Q: The target is a proteinase inhibitor I42 chagasin domain-containing protein from a Thorarchaeota archaeon, and the starting design is an 85-residue minibinder.

Target: MGIDRFLWQFKCGGVLSKDERDGQMKTKAPRATQIACAEDGAAYSFKLGDTFFYEFHRHESVGIEAEFEIADKGVISLVRTEEEYLHPESMKPGWTGGDSQRGRWFFRADKKGNTTIVIRNLFRGRLESECRIDITVT

Starting design: GEEELMREVAAARSPDDLLRAAERFLKAVYGDDLDPDAAWALRSIRKYARRLKAAGLDDGTQDFSQSSHVISFLELVREHRARRQ

Co-folded model of the target and the binder:
């Protein structure tokens, strides 16, 4: 499975990383930090301008969905969503199921302050779980 | 009843017929006031029908009896009615 050279210049609908724009250099630093739910509550600190992401699962045919809510959209904002099918060979229309996805919501720290992201997991329109992630931007 | 409405959905042979049958089913069961489950079911079937049409699967020969989208739709409505009886 080859990736089209043109498509390789744009990964996941975003701007190429600094390494890929320079064409020859590699960096070990990740471009964006992953945030996640935690049993005792989750809290993360970012600097102004940082990008971070939350990874969610969606399986629309069986009703598995995820949502988020940002308490203060002035402090952080959603900048893009990336989704990929986990089993693309099973995605042929007319086939039973096979549309499980991995998704990523990418957020940006826009303003110094504190806010909360609420993550909701739904099954067939009903709330199954909810978590709160505290974000501090410095 | 429910059996006839379910047969209409399962008997659809095109994305447009599937969507029309599903909308008719939901209107008959819920009227104009769809709860979150029914609203989800409608959105799910609308998206599925659009994807099928975009893929050219709209020639009147479709069989939705084994589609997880249709099975999930019918299961949700049956479950809701059982709770409210």

How does this binder sit on the target?

A: It has no reliably predicted placement. All the structures and binding outcomes discussed here are computed rather than measured.

Q: Take that design as the current lead. True or false: the L76->D variant binds less tightly.

A: True, it is predicted to bind less tightly. The substitution puts a negative charge in place of a hydrophobic side chain on the binder's helix 4. Neither design docks with any certainty, so contacts cannot explain the decline.

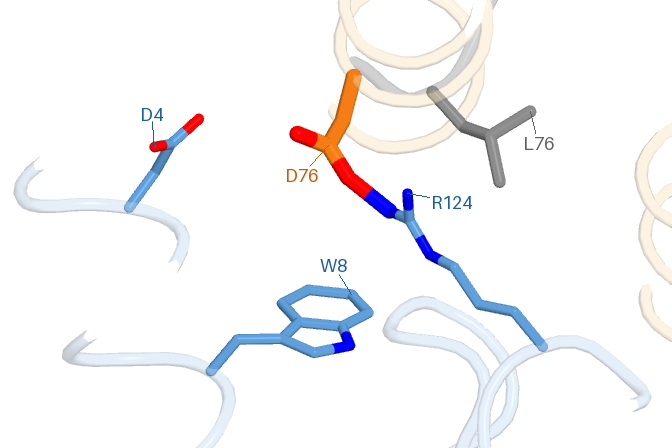
L76->D is shown with target D4, W8 and R124, with the old side chain gray, the new one orange and target residues blue. Dashes in these pictures mark polar contacts in a single prediction; the text goes by what most predictions agree on, which may be fewer bonds.

Q: Is binding preserved in the K47->R variant?

A: Yes, predicted binding is essentially preserved. The arginine, on helix 3, rests against target E60 and forms salt bridges with target E60 and E65. Lysine offers the same charge, which may be why nothing is gained. K47 stays.

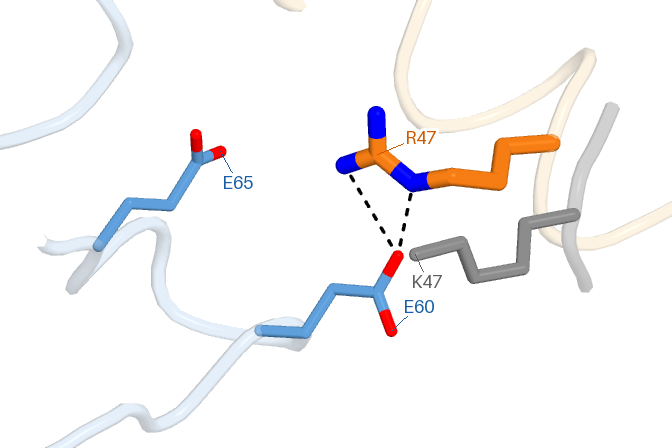
K47->R is shown with target E60 and E65.

Q: How does D37->P compare with the current lead?

A: It is predicted to outperform it by a wide margin. The binder now has a defined placement, with the proline on helix 3 lying against target R126. Proline may steady the start of that helix while giving the arginine a nonpolar surface to lean on. This variant becomes the current lead.

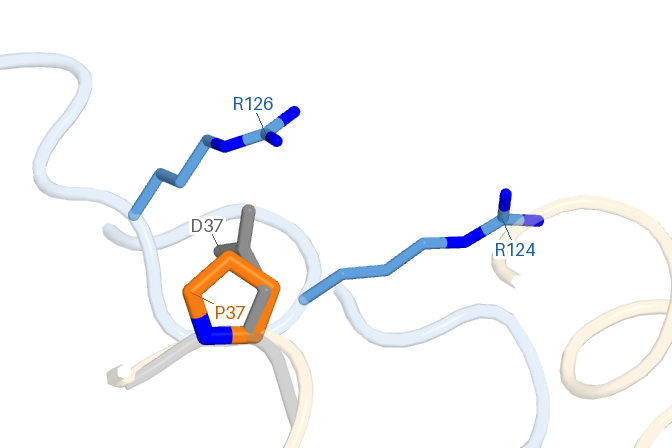
D37->P is shown with target R124 and R126.

Q: Any binding benefit from P36->Y?

A: None, it is a major predicted liability. P36, on the binder's helix 3, only grazes target R124 and G125, yet with tyrosine the binder no longer docks reliably. The large ring may not fit, or the backbone may need proline's rigidity.

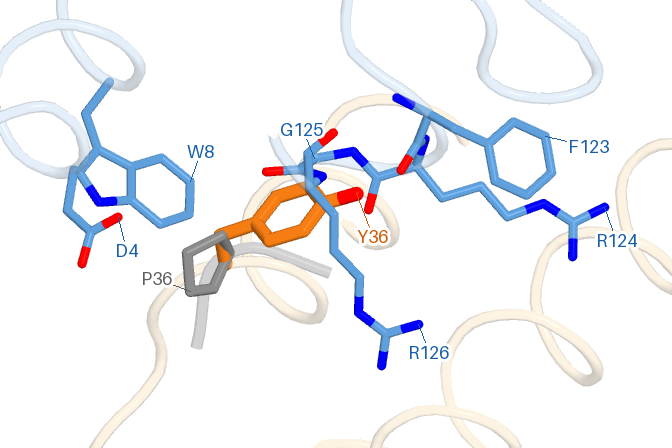
P36->Y is shown with target F123, R124, G125 and R126.

Q: For P36->H, which way does binding move?

A: Sharply downward in the prediction. Histidine keeps no consistent contact where proline brushes target R124 and G125, and binder W40 loses its packing against target V62. With two different aromatic replacements faring badly, proline probably matters for the local shape that positions its neighbors.

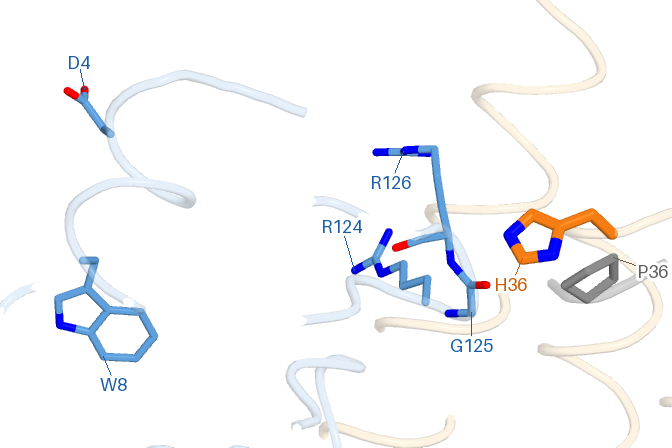
P36->H is shown with target R124, G125 and R126.

Q: True or false: the H69->Y variant binds less tightly than the current lead.

A: False, it is predicted to bind more tightly. Histidine, on helix 4, lies against target S61. Tyrosine keeps that contact and also reaches target E60, packing against it and forming a hydrogen bond. The longer, hydroxyl-tipped side chain seems to outweigh a lost contact between binder L57 and target P93. The current lead is now D37->P/H69->Y.

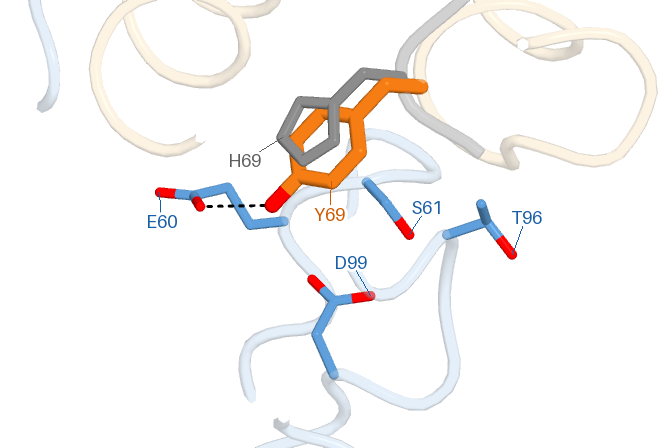
H69->Y is shown with target E60, S61, T96 and D99.

Q: Does L76->R preserve binding?

A: No, predicted binding is greatly reduced. Leucine hardly reaches target R124, whereas arginine packs against it and hydrogen-bonds to its backbone. But the new positive charge sits near target R126, and repulsion may shift the binder. Despite gains elsewhere, binder P37, R43 and A55 lose their respective contacts with target R126, E65 and P93.

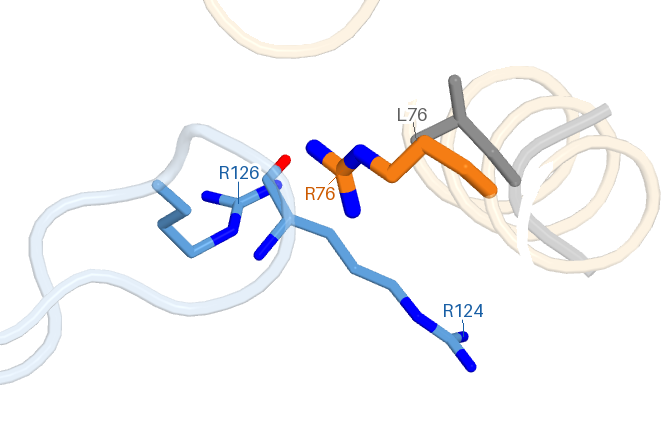
L76->R is shown with target R124 and R126.

Q: How does L52->R measure up against the current lead?

A: It probably underperforms, according to the prediction. Leucine, on helix 3, sits against target G94, while arginine moves to target W95, packing there and hydrogen-bonding to its backbone. Binder S67 loses target T96, and binder Y69 trades its hydrogen bond with target E60 for one with D99. The longer, charged side chain may disturb the fit along this target loop.

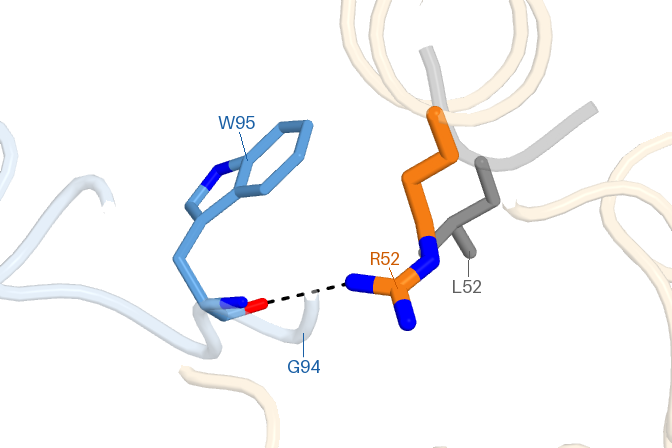
L52->R is shown with target G94 and W95.

Q: Does binding gain anything from Q66->F?

A: No, the predicted cost is large. The glutamine lies in a binder loop and just skims target T96. With phenylalanine, the binder's placement becomes uncertain. So faint a contact does not explain the loss, though a bulky hydrophobic ring might reshape the loop.

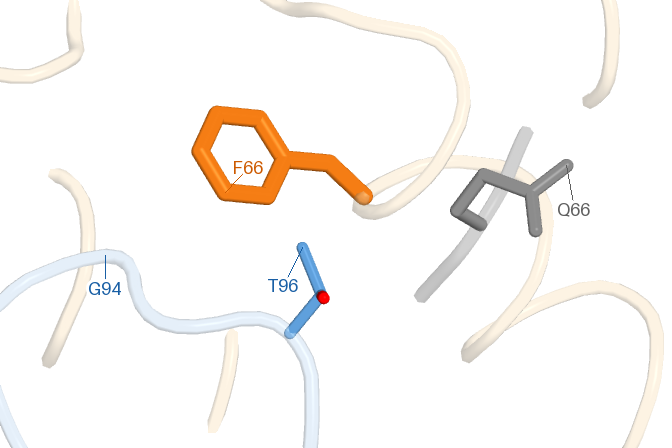
Q66->F is shown with target G94 and T96.

Q: In which direction does P37->D take binding, if any?

A: Steeply downward, as modelled. Restoring aspartate replaces proline's packing against target R126 with a salt bridge to it. Binder Y48 gains contact with target W95, but binder R43 and A55 part from target E65 and P93. Proline's shape and rigidity appear to be worth more here than a complementary charge.

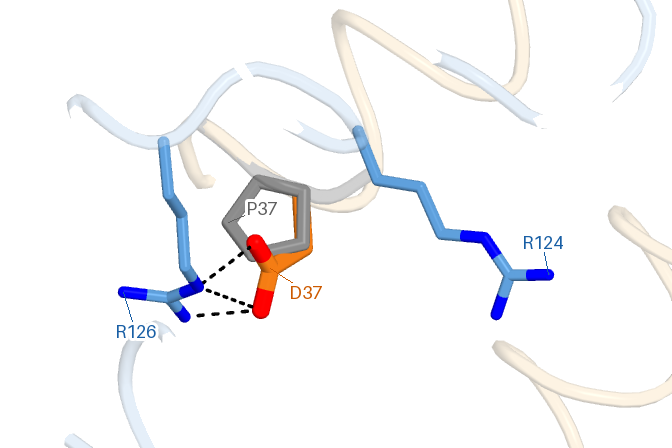
P37->D is shown with target R124 and R126.

Q: True or false: Y69->L weakens binding relative to the current lead.

A: True, predicted binding is much weaker. Leucine still touches target S61 but gives up both the packing and the hydrogen bond with target E60. Contacts with target T96 rearrange: binder S67 and S68 lose theirs, while binder Y48 and the L69 backbone gain some. This supports the idea that the position needs tyrosine's reach and polar tip.

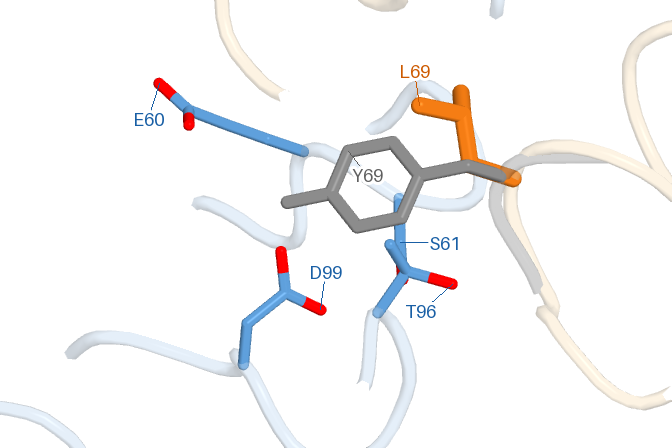
Y69->L is shown with target E60, S61, T96 and D99.

Q: Is binding maintained with S67->N?

A: Yes, it is computed to be about the same. Both small polar side chains rest against target T96 from the binder's loop. Gains elsewhere, including hydrogen bonds to the backbone of target W95 and T96, seem to offset lost contacts with target E65 and P93. S67 stays.

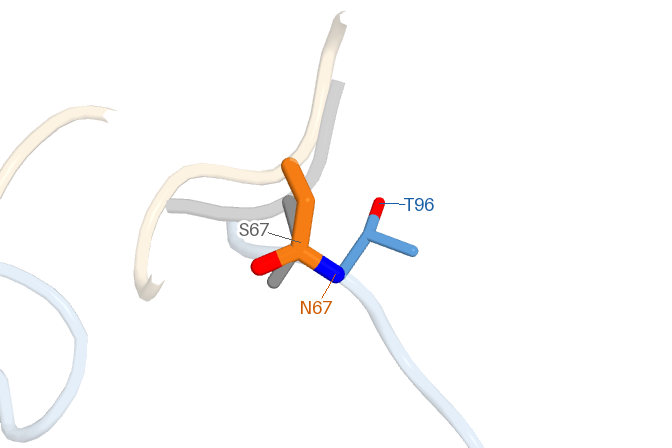
S67->N is shown with target T96.

Q: Evaluate W40->Q against the current lead.

A: It is expected to underperform badly. The tryptophan, on helix 3, lies across target G63 and R124, and with glutamine no dependable docking remains. A broad ring can cover both the exposed backbone at a glycine and the long side chain of an arginine, which a smaller, flexible amide probably cannot.

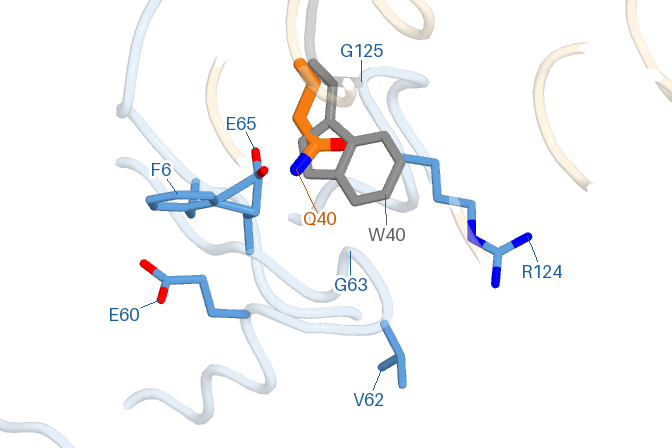
W40->Q is shown with target V62, G63, R124 and G125.

Q: Any benefit to binding from L76->V?

A: Yes, a predicted benefit. Valine, like leucine, only brushes target R124, and binder R43 loses its salt bridge with target E65, so the contacts do not account for the gain. Given the aspartate and arginine results, a compact, uncharged side chain may fit best. The current lead becomes D37->P/H69->Y/L76->V.

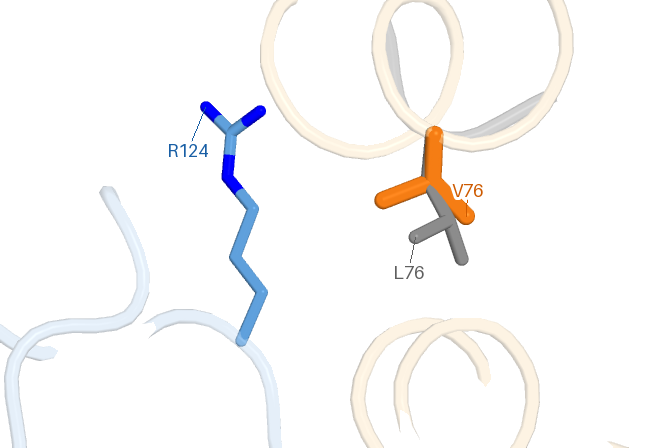
L76->V is shown with target R124.

Q: For S72->K, what is the direction of any change?

A: Downward: predicted binding deteriorates greatly. The serine, on helix 4, hydrogen-bonds to the backbone of target S61 and to target R124. Lysine loses both bonds and presses a positive charge close to that arginine, while binder E75 stops packing against it. New interactions from binder R43 and Y69 apparently cannot compensate.

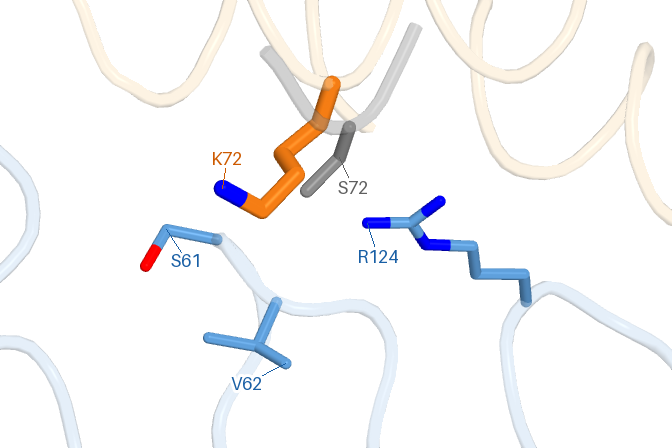
S72->K is shown with target S61, V62 and R124.

Q: True or false: the E75->D variant binds less tightly than the current lead.

A: False, predicted binding is roughly equal. Glutamate, on helix 4, both packs against target R124 and forms a salt bridge with it. The shorter aspartate keeps only the salt bridge, suggesting that the packing adds little. E75 stays.

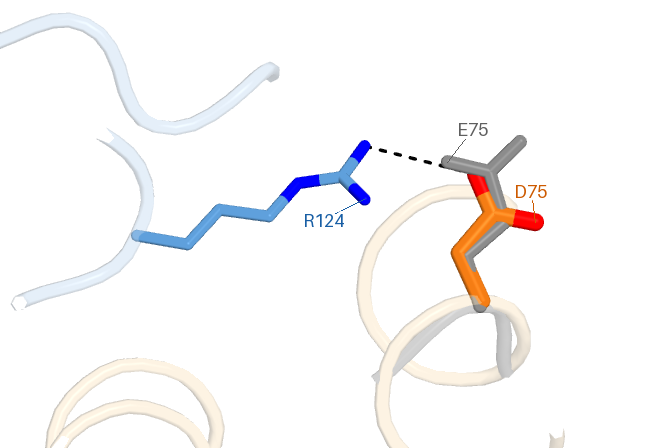
E75->D is shown with target R124.

Q: Is binding preserved in the E75->G variant?

A: Yes, it is essentially preserved in the prediction. Glycine loses the salt bridge and scarcely meets target R124, while binder W40 and S68 gain packing against target G125 and S61, respectively. Either the salt bridge contributes little or those gains make up for it. The current lead is unchanged.

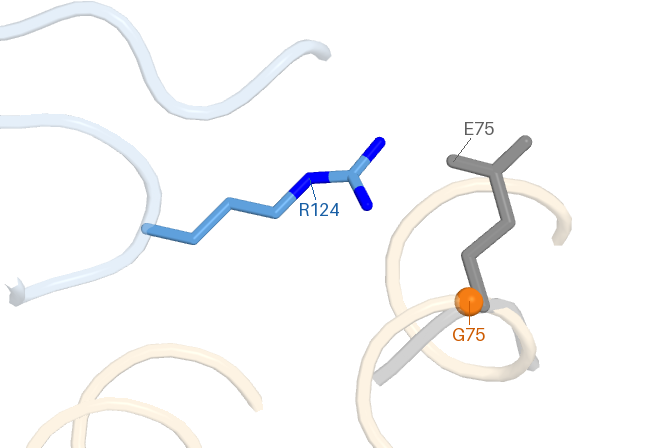
E75->G is shown with target R124.

Q: Which design ranks best overall?

A: D37->P/H69->Y/L76->V does. It is predicted to bind far better than the starting design, with a confidently modelled interface.

Final design: GEEELMREVAAARSPDDLLRAAERFLKAVYGDDLDPPAAWALRSIRKYARRLKAAGLDDGTQDFSQSSYVISFLEVVREHRARRQ

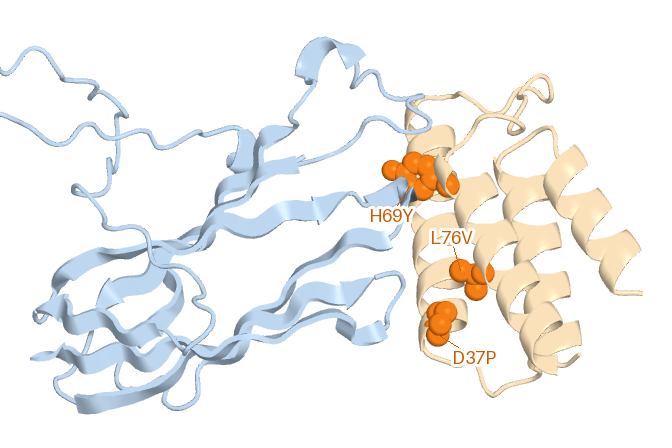
The final complex is shown with the target pale blue, the binder pale orange and the side chains from D37->P/H69->Y/L76->V as orange spheres.

Q: What does this target want from a binder?

A: The predictions favor an interface carried by binder helices 3 and 4. On helix 3, they favor prolines at 36 and 37, the latter against target R126, and a broad aromatic at 40, where tryptophan covers target V62, G63 and R124. On helix 4, they favor tyrosine at 69, which in the final design hydrogen-bonds to target E60 and W95. They also favor a small hydrogen-bonding residue at 72, where serine links target S61 and R124, and a compact nonpolar one at 76.

The target loop from P93 to T96 is met by binder R51, L52, A55, S67 and the backbone of S68. There, leucine is preferred to arginine at 52, and serine and asparagine do equally well at 67, while the other three positions are untested. Binder position 47 takes either lysine or arginine opposite target E60, and 75 tolerates even the loss of its salt bridge.

The predictions argue against lysine at binder position 72 and either charge at 76, both near target R124. They also disfavor aromatic replacements at 36 and 66, aspartate at 37, and giving up the rings at 40 and 69. A new salt bridge or hydrogen bond does not by itself raise predicted binding, so each is best weighed against the contacts lost elsewhere.